The target is a bacterial HTH marR-type domain-containing protein.

Target sequence: MESLHYLLMKAHTMLNRQIITRAQEVGLSPGQPKVLEYLLLHGENNQKAIADFCEIEPATVGNILLRMEQAGLITRSNREGNRRSLYVTLTPLGWEAALGIERIFQAQEQLASADMTGEEVEQLRVLLDKFCRSALREAGDQV

Starting nanobody, numbered sequentially along the chain: DVQLVESGGGLVQPGGSLRLSCAASESLAGLGNMAWYRQGPGEQRELVAVITAGGSGHYADSVKGRFTISRDNAKNMVYLLMSNLRPEDTAVYYCNRIRKGPWGQGTQVTVSS

Predicted starting complex, target first:
């Protein structure tokens, strides 16, 4: 059996490639699925919060959001009293894309876990969450 | 921990209607966006509707125009009004915050002639 770090890298790479391929078929470019996922999960927020959630550099998120705005998927605006933060909101077209990408995520996860039971998938989710919590604590002493 | 309890499912004929209810143990205003999911026999759980904290409803293509999601923050309730039901709507329906666990028991909807 390969090492844990290799298995994690391989699992992510294989799943992510399939997600990107399917997203491109519906007109989404790399990075956009993660932003749509964030907005679906958490609603509108500023660009920093989106970048932090997506594990993407702030400058890269800015470029992704610009393209999404140009495509009509989001709008960006300042909140009253806060001119330094742009808040990102899904348009009706953006909501359609977000629900579509959620279906793509679910379908690709189902294919990747086809040899696993539902109990095994849930156990994998729990163990990966524990792993991420430990890794976050070591990087920044955060819980 | 937030507890979410689904109810209102049942057996209904094609073309019929049902209203599902979801009772939250905590203030809905603090929970943000809420969703209804469903899981058919042998299928994965799928997202069918989202209601934002501000009350805006958004739907999967398969249910648009037939389902209406709503929330009552004062009663800590989320609802799914299902109209013009079809056999493919047969599933266990779950209420949750998006990507949060654990899942409740759900409420069974069966559409059969």
């Amino acid at each position: 059996m390969e090492s844990l770090h290799y298995l994690l890298m391989k699992a992510h790479t294989m799943l992510n490639r399939q997600i990107i391929t399917r997203a491109q078929e519906v007109g989404l470019s790399p990075g956009q699925p993660k932003v749509l996922e964030y907005l679906l999960l958490h609603g509108e927020n500023n660009q920093k919060a989106i970048a932090d959630f997506c594990e993407i550099e702030p400058a890269t998120v800015g470029n992704i959001l610009l393209r999404m705005e140009q495509a009509g998927l989001i709008t960006r605006s300042n909140r009253e009293g806060n001119r330094r933060s742009l808040y990102v909101t899904l348009t009706p077209l953006g909501w359609e894309a977000a629900l579509g990408i959620e279906r793509i995520f679910q379908a690709q996860e189902q294919l990747a876990s086809a040899d696993m039971t539902g109990e095994e998938v849930e156990q994998l989710r729990v163990l990966l969450d524990k792993f991420c919590r430990s890794a976050l604590r070591e990087a920044g002493d955060q819980v | 921990d937030v507890q979410l309890v689904e109810s209102g499912g049942g057996l209904v004929q094609p073309g019929g209607s049902l209203r599902l209810s979801c009772a939250a143990s905590e203030s809905l205003a603090g929970l943000g966006n809420m969703a209804w999911y469903r899981q058919g026999p042998g299928e994965q759980r799928e997202l069918v509707a989202v209601i934002t904290a501000g009350g805006s409803g958004h739907y999967a293509d398969s249910v648009k125009g037939r389902f209406t999601i709503s929330r009552d923050n004062a009663k800590n309730m989320v609802y799914l009004l299902m109209s013009n039901l079809r056999p493919e709507d047969t599933a266990v329906y779950y209420c949750n915050r998006i990507r949060k666990g654990p899942w409740g028991q759900g409420t069974q909807v069966t559409v059969s002639s």

All structures and binding effects described here come from computational prediction, and none has been measured.

## Step 1: H58L

Problem: What does the replacement H58L, in the binder's CDR2, do to binding?

Solution: Predicted binding is greatly reduced. H58 packs against the target's W95 and hydrogen-bonds to it, whereas the leucine variant cannot be placed reliably on the target. Leucine has neither a flat ring nor polar side-chain atoms, and either loss could matter beside a tryptophan. H58 stays.

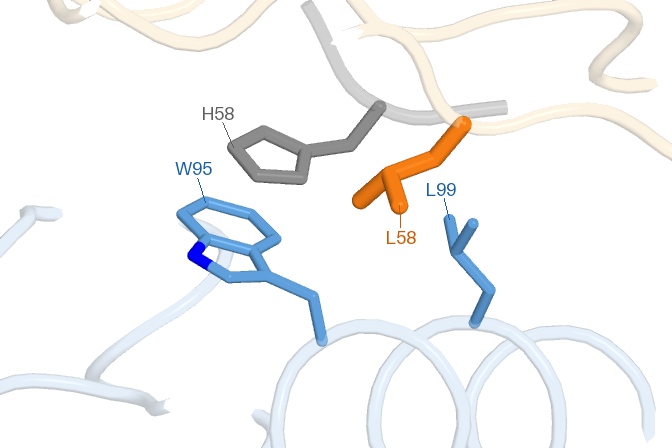
H58L near target W95 and L99, with the old side chain in gray, the new one in orange and target residues in blue. Only one of the repeated predictions is pictured each time, with dashes for its possible hydrogen bonds; the text follows the consensus of the predictions, so the two can differ.

## Step 2: K100M

Problem: How does the binder respond to losing a CDR3 charge through K100M?

Solution: Predicted binding is essentially unchanged. K100 has no consistent partner on the target, and methionine only grazes the target's R125. With so little contact either way, the charge seems to matter little. Lysine is retained.

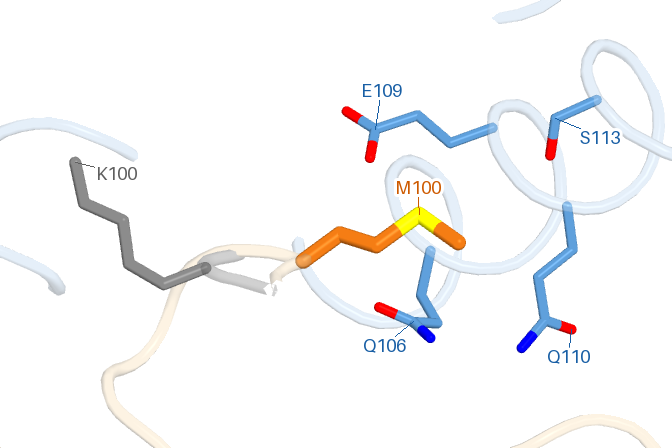
K100M with target Q106, E109, Q110 and S113, the old binder superimposed on the new pose.

## Step 3: A53G

Problem: What follows when A53G removes a methyl group from the binder's CDR2?

Solution: Predicted affinity holds about level. Neither alanine nor glycine makes a lasting contact with the target, so the methyl group probably contributes little. A53 remains.

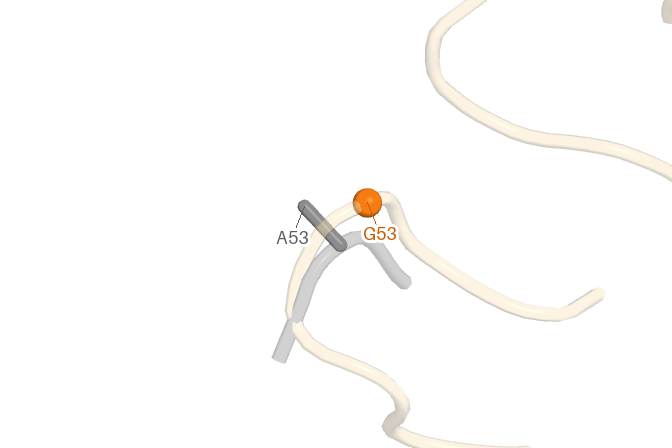
A53G, with no target residue near enough to be drawn.

## Step 4: T52V

Problem: How does the binder fare with T52V, a CDR2 replacement of nearly identical shape?

Solution: Computed binding goes down. T52 rests against the target's W95, but with valine the model finds no convincing arrangement of the complex. Valine has a methyl where threonine has a hydroxyl, which suggests that polarity matters here, although T52 shows no hydrogen bond to the target. Threonine is kept.

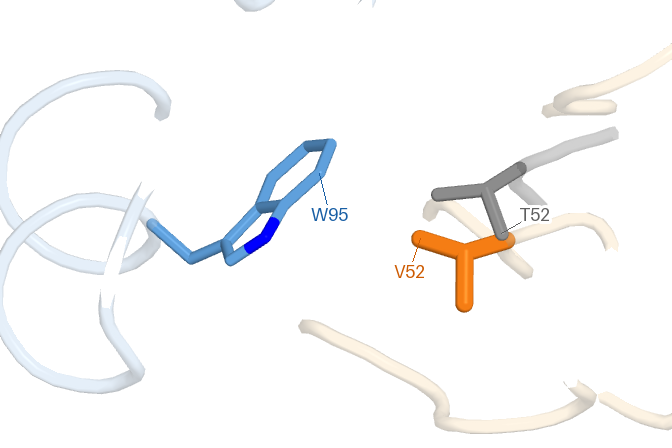
T52V beside target W95.

## Step 5: Y59F

Problem: What is the effect of removing a hydroxyl from the binder's CDR2 with Y59F?

Solution: Predicted binding stays much the same. Tyrosine and phenylalanine both just brush the target's L99, so the hydroxyl appears to add little at this edge of the interface. Y59 stays.

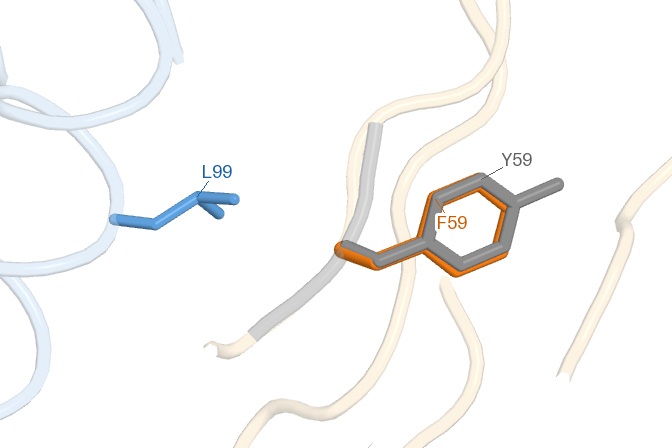
Y59F near target L99.

## Step 6: T52M

Problem: What happens when T52M puts a long, flexible side chain into the binder's CDR2?

Solution: Predicted affinity falls sharply. Threonine's packing on the target's W95 gives way to a complex too uncertain to interpret. Like valine, methionine lacks the hydroxyl, and its length may add crowding. T52 is retained.

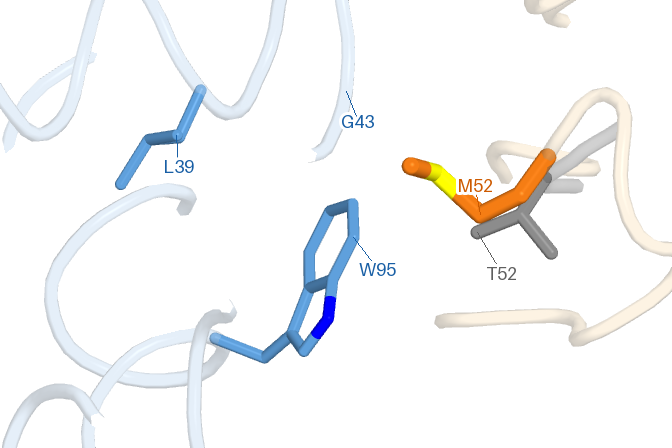
T52M with target L39, G43 and W95.

## Step 7: T52I

Problem: Isoleucine shares threonine's branching near the backbone, so how does the binder's T52I compare?

Solution: It is predicted to impair binding. T52 lies against the target's W95, while the isoleucine variant has no dependable placement. Valine, methionine and isoleucine all do worse than threonine, consistent with a preference for a small, polar side chain, though the contacts cannot confirm why. T52 stays.

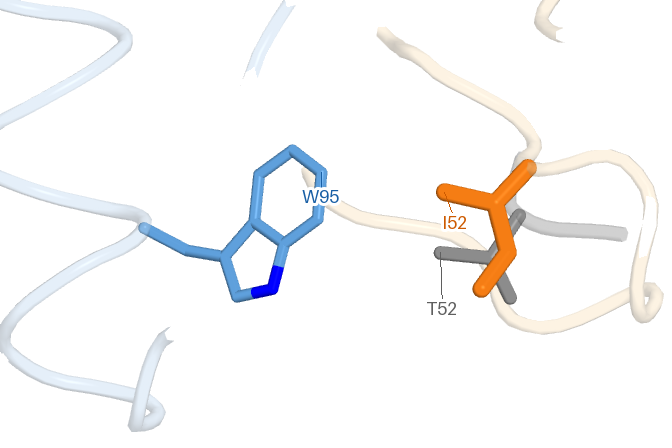
T52I next to target W95.

## Step 8: N33V

Problem: What comes of exchanging an amide for a hydrophobic group with N33V, in the binder's CDR1?

Solution: Predicted binding is reduced. N33 lightly touches the target's L39, L40, H42 and G43, and valine is similarly loose against L40, L41 and G43. Such faint contacts do not explain the loss, though valine gives up the ability to form side-chain hydrogen bonds. Asparagine is kept.

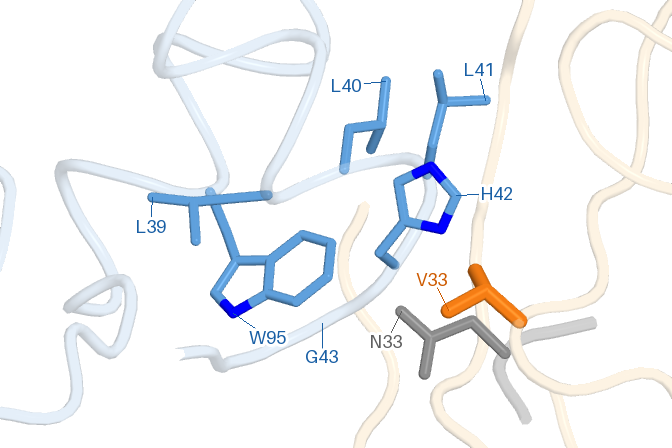
N33V with target L39 through G43 and W95.

## Step 9: G101Y

Problem: What does adding an aromatic side chain to the binder's CDR3 with G101Y do?

Solution: Predicted binding is improved. Glycine has no steady contact, whereas tyrosine packs against the target's R125. Elsewhere, the binder's framework Y37 gains a hydrogen bond to the target's E102. Aromatic rings pair well with arginine's flat, charged end, so the gain may come from reaching R125, from a better seating of the binder, or both. The G101Y variant becomes the best design so far.

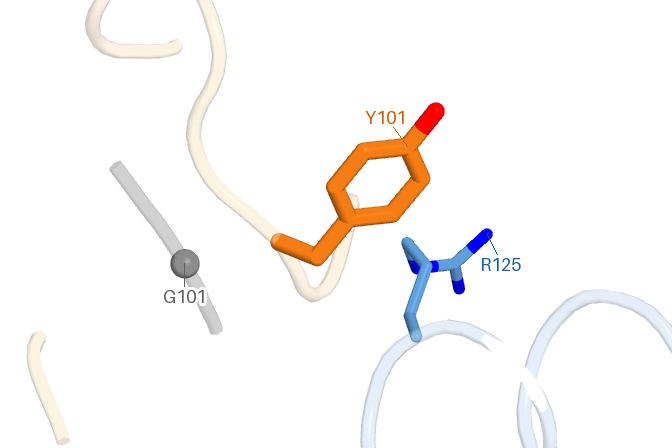
G101Y beside target R125.

## Step 10: Y101S

Problem: How does shrinking that CDR3 tyrosine with Y101S compare with the best design so far?

Solution: Computed binding is about the same. In place of tyrosine's packing on the target's R125, serine hydrogen-bonds to R125 and E122. The binder also gains hydrogen bonds from its R45 backbone to target Q106 and from H58 to target W95, while its R99 packs on target E102. Polar contacts apparently can stand in for the ring. With no clear advantage for serine, Y101 is carried forward.

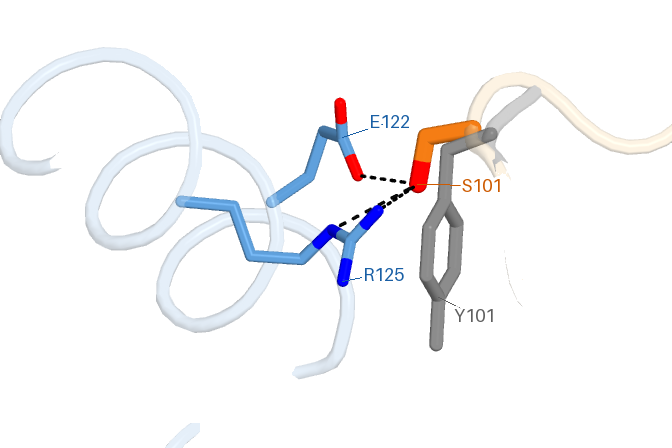
Y101S with target E122 and R125.

## Step 11: N33M

Problem: With Y101 in place, how does N33M in the binder's CDR1 fare?

Solution: Predicted affinity falls. In the best design so far, N33 hydrogen-bonds to the backbone of the target's L40. Methionine instead packs on target L40 and W95, and the binder's V50 and K64 gain packing on target L99 and E96, respectively. The extra contact apparently fails to repay the lost bond. Together with the valine result, this points to a need for a polar group. N33 remains.

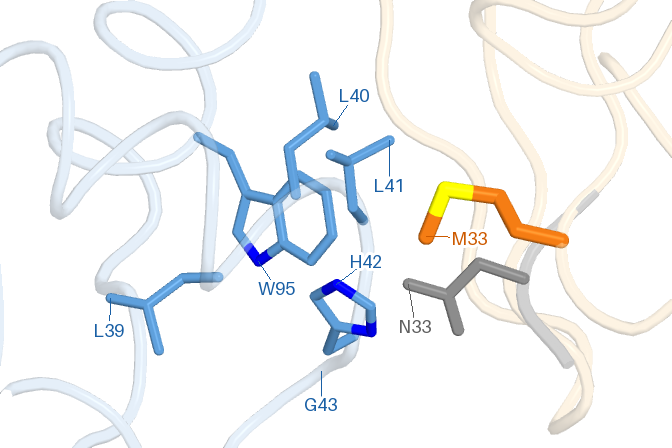
N33M with target L39 through G43 and W95.

## Step 12: V50F

Problem: What results from enlarging a hydrophobic side chain in the binder's CDR2 with V50F?

Solution: Computed binding goes down steeply. Valine packs on the target's W95, while phenylalanine reaches L40 and L99 as well, and the binder's I98 picks up target E102. However, the framework loses Y37's hydrogen bond to target E102 and Q44's packing on target A107. The bulky ring may wedge the binder out of its preferred position. V50 stays.

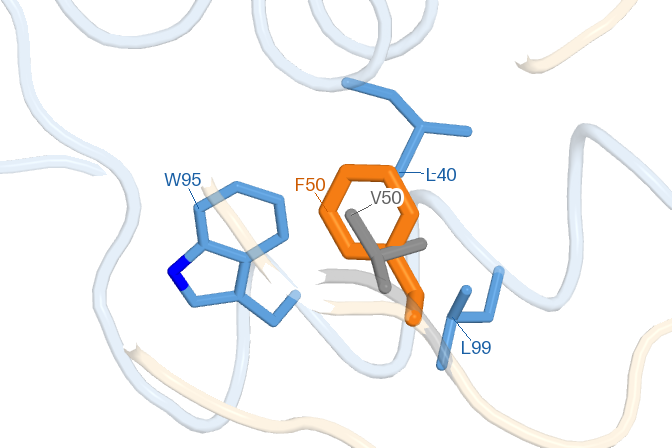
V50F among target L40, W95 and L99.

## Step 13: H58Q

Problem: How does the binder respond to H58Q, which puts a polar amide in CDR2?

Solution: Predicted binding is reduced. Both histidine and glutamine pack on the target's W95. The binder's R45 gains a backbone hydrogen bond to target Q106, but its Y37 loses the bond to target E102 and its Q44 leaves target A107. Polarity alone seems insufficient, and histidine's ring may help orient the whole binder. H58 is kept.

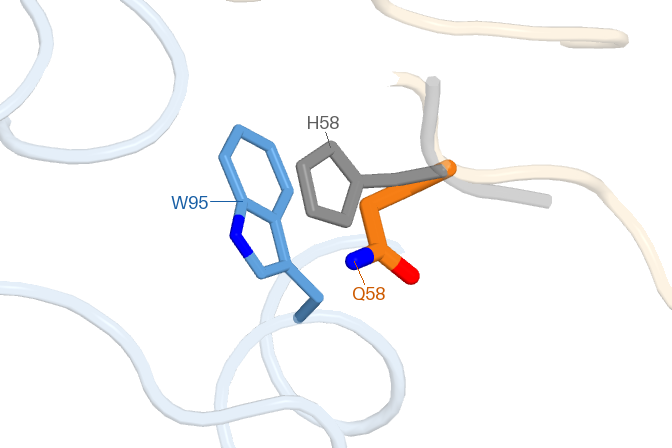
H58Q beside target W95.

## Step 14: H58R

Problem: What about a long, positively charged side chain at the same binder position, H58R?

Solution: This replacement is predicted to impair binding. Arginine keeps the packing on the target's W95 and extends to P92. As with glutamine, the binder gains the R45 backbone bond to target Q106 but loses the Y37 and Q44 contacts with target E102 and A107. Leucine, glutamine and arginine all fall short, suggesting that a compact, polar ring suits W95. Histidine remains.

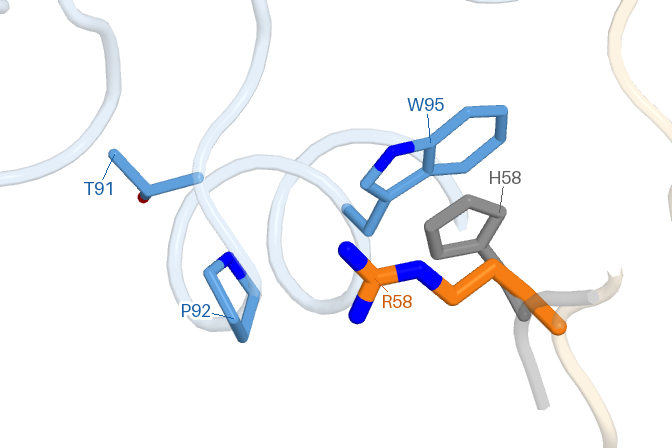
H58R with target T91, P92 and W95.

## Step 15: I98P

Problem: What happens when I98P introduces proline into the binder's CDR3?

Solution: Predicted affinity rises. Proline packs on the target's L40 and L41, just as isoleucine does, so the differences lie elsewhere. The binder's R99 gains a salt bridge to target E102 and packing on target F105, and its H58 hydrogen-bonds to target W95. The binder's D61 also no longer sits close to the like-charged target E96. Proline restricts the backbone and may hold CDR3 in a shape that presents R99 well. The best design so far now carries G101Y + I98P.

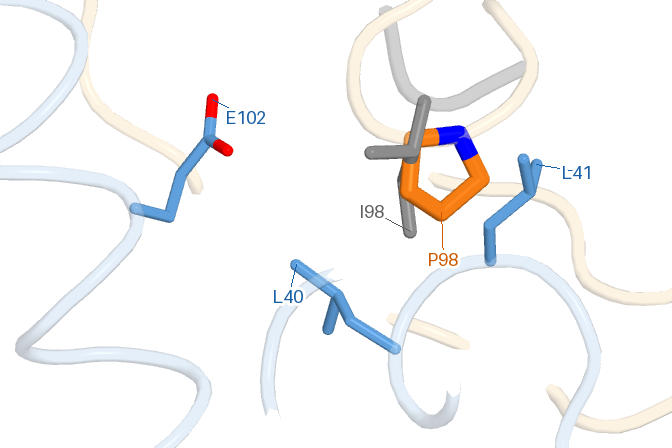
I98P with target L40, L41 and E102.

## Step 16: P98M

Problem: How does swapping that CDR3 proline for flexible methionine, P98M, affect binding?

Solution: Computed binding goes down. Methionine still packs on the target's L40 and L41, but the binder's N33 loses its packing on L41. Covering these leucines is apparently not enough, and a freer loop may unsettle neighboring contacts. P98 stays.

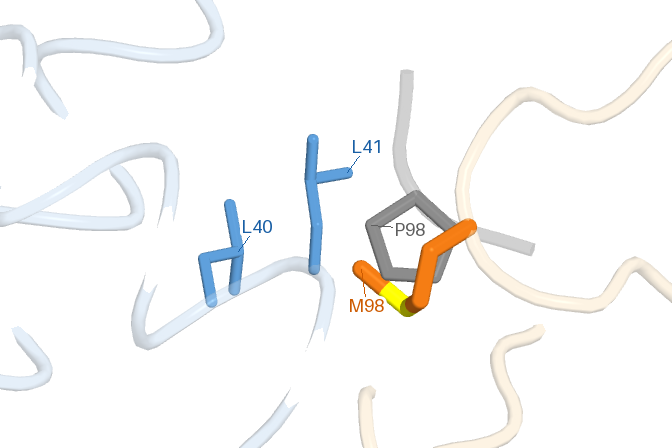
P98M against target L40 and L41.

## Step 17: P98V

Problem: Valine is close to proline in size, so what does the binder's P98V do?

Solution: Predicted binding is reduced. Valine keeps the contacts with the target's L40 and L41, yet the binder's R99 no longer packs on target F105. Isoleucine, methionine and valine all reach the same leucines and all trail proline, which suggests that its advantage lies in shaping the backbone. P98 is retained.

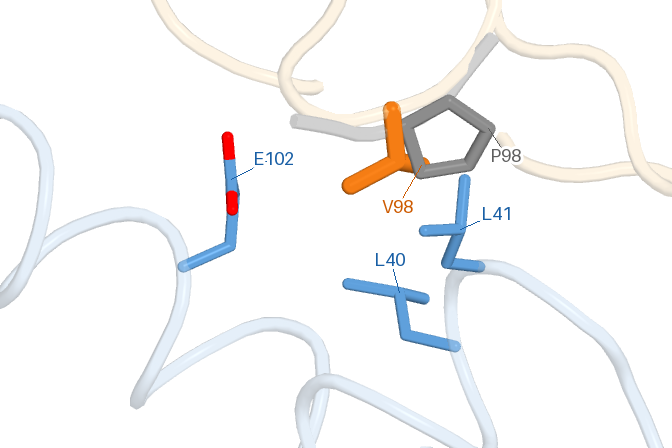
P98V with target L40, L41 and E102.

## The resulting design

The best design overall carries I98P + G101Y. Its predicted binding is greatly improved over the start, and its modelled interface is moderately confident.

Final sequence: DVQLVESGGGLVQPGGSLRLSCAASESLAGLGNMAWYRQGPGEQRELVAVITAGGSGHYADSVKGRFTISRDNAKNMVYLLMSNLRPEDTAVYYCNRPRKYPWGQGTQVTVSS

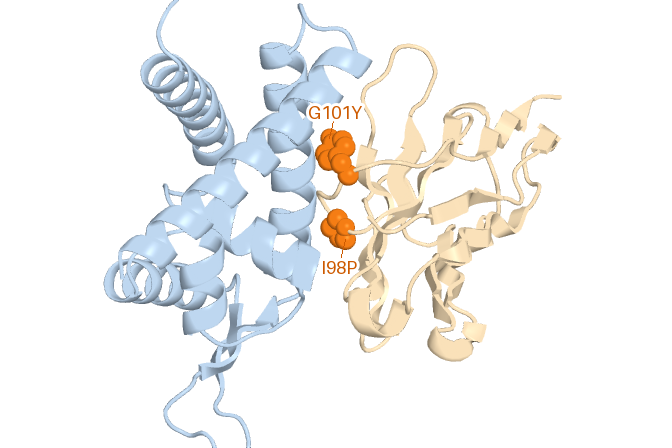
The whole final complex, with the target in pale blue, the binder in pale orange and the side chains that differ from the start as orange spheres.

## What the predictions favor

Around the target's W95, the predictions favor modest side chains on the binder: hydrophobic V50, small and polar T52, and the hydrogen-bonding ring of H58. The target's L40 and L41 are best served by the binder's rigid P98 and by N33, whose amide can bond to the L40 backbone. The binder's K100 also packs on L41 in the final model.

The target's acidic E37, E102 and E109 suit a positive charge, supplied by the binder's R99, while target R125 accepts either tyrosine or serine at binder position 101. The framework contributes too, although its residues are not varied here: L47 packs on target L40, L99 and E102, Y37 hydrogen-bonds to target E102, and Q44 to target Q110.

The predictions argue against hydrophobic replacements at binder positions 33 and 52, a bulky ring at 50, and giving up H58 or P98. The replacements tried at 53, 59 and 100 make little difference. Extra packing is not favored when it costs a hydrogen bond or disturbs contacts elsewhere in the interface.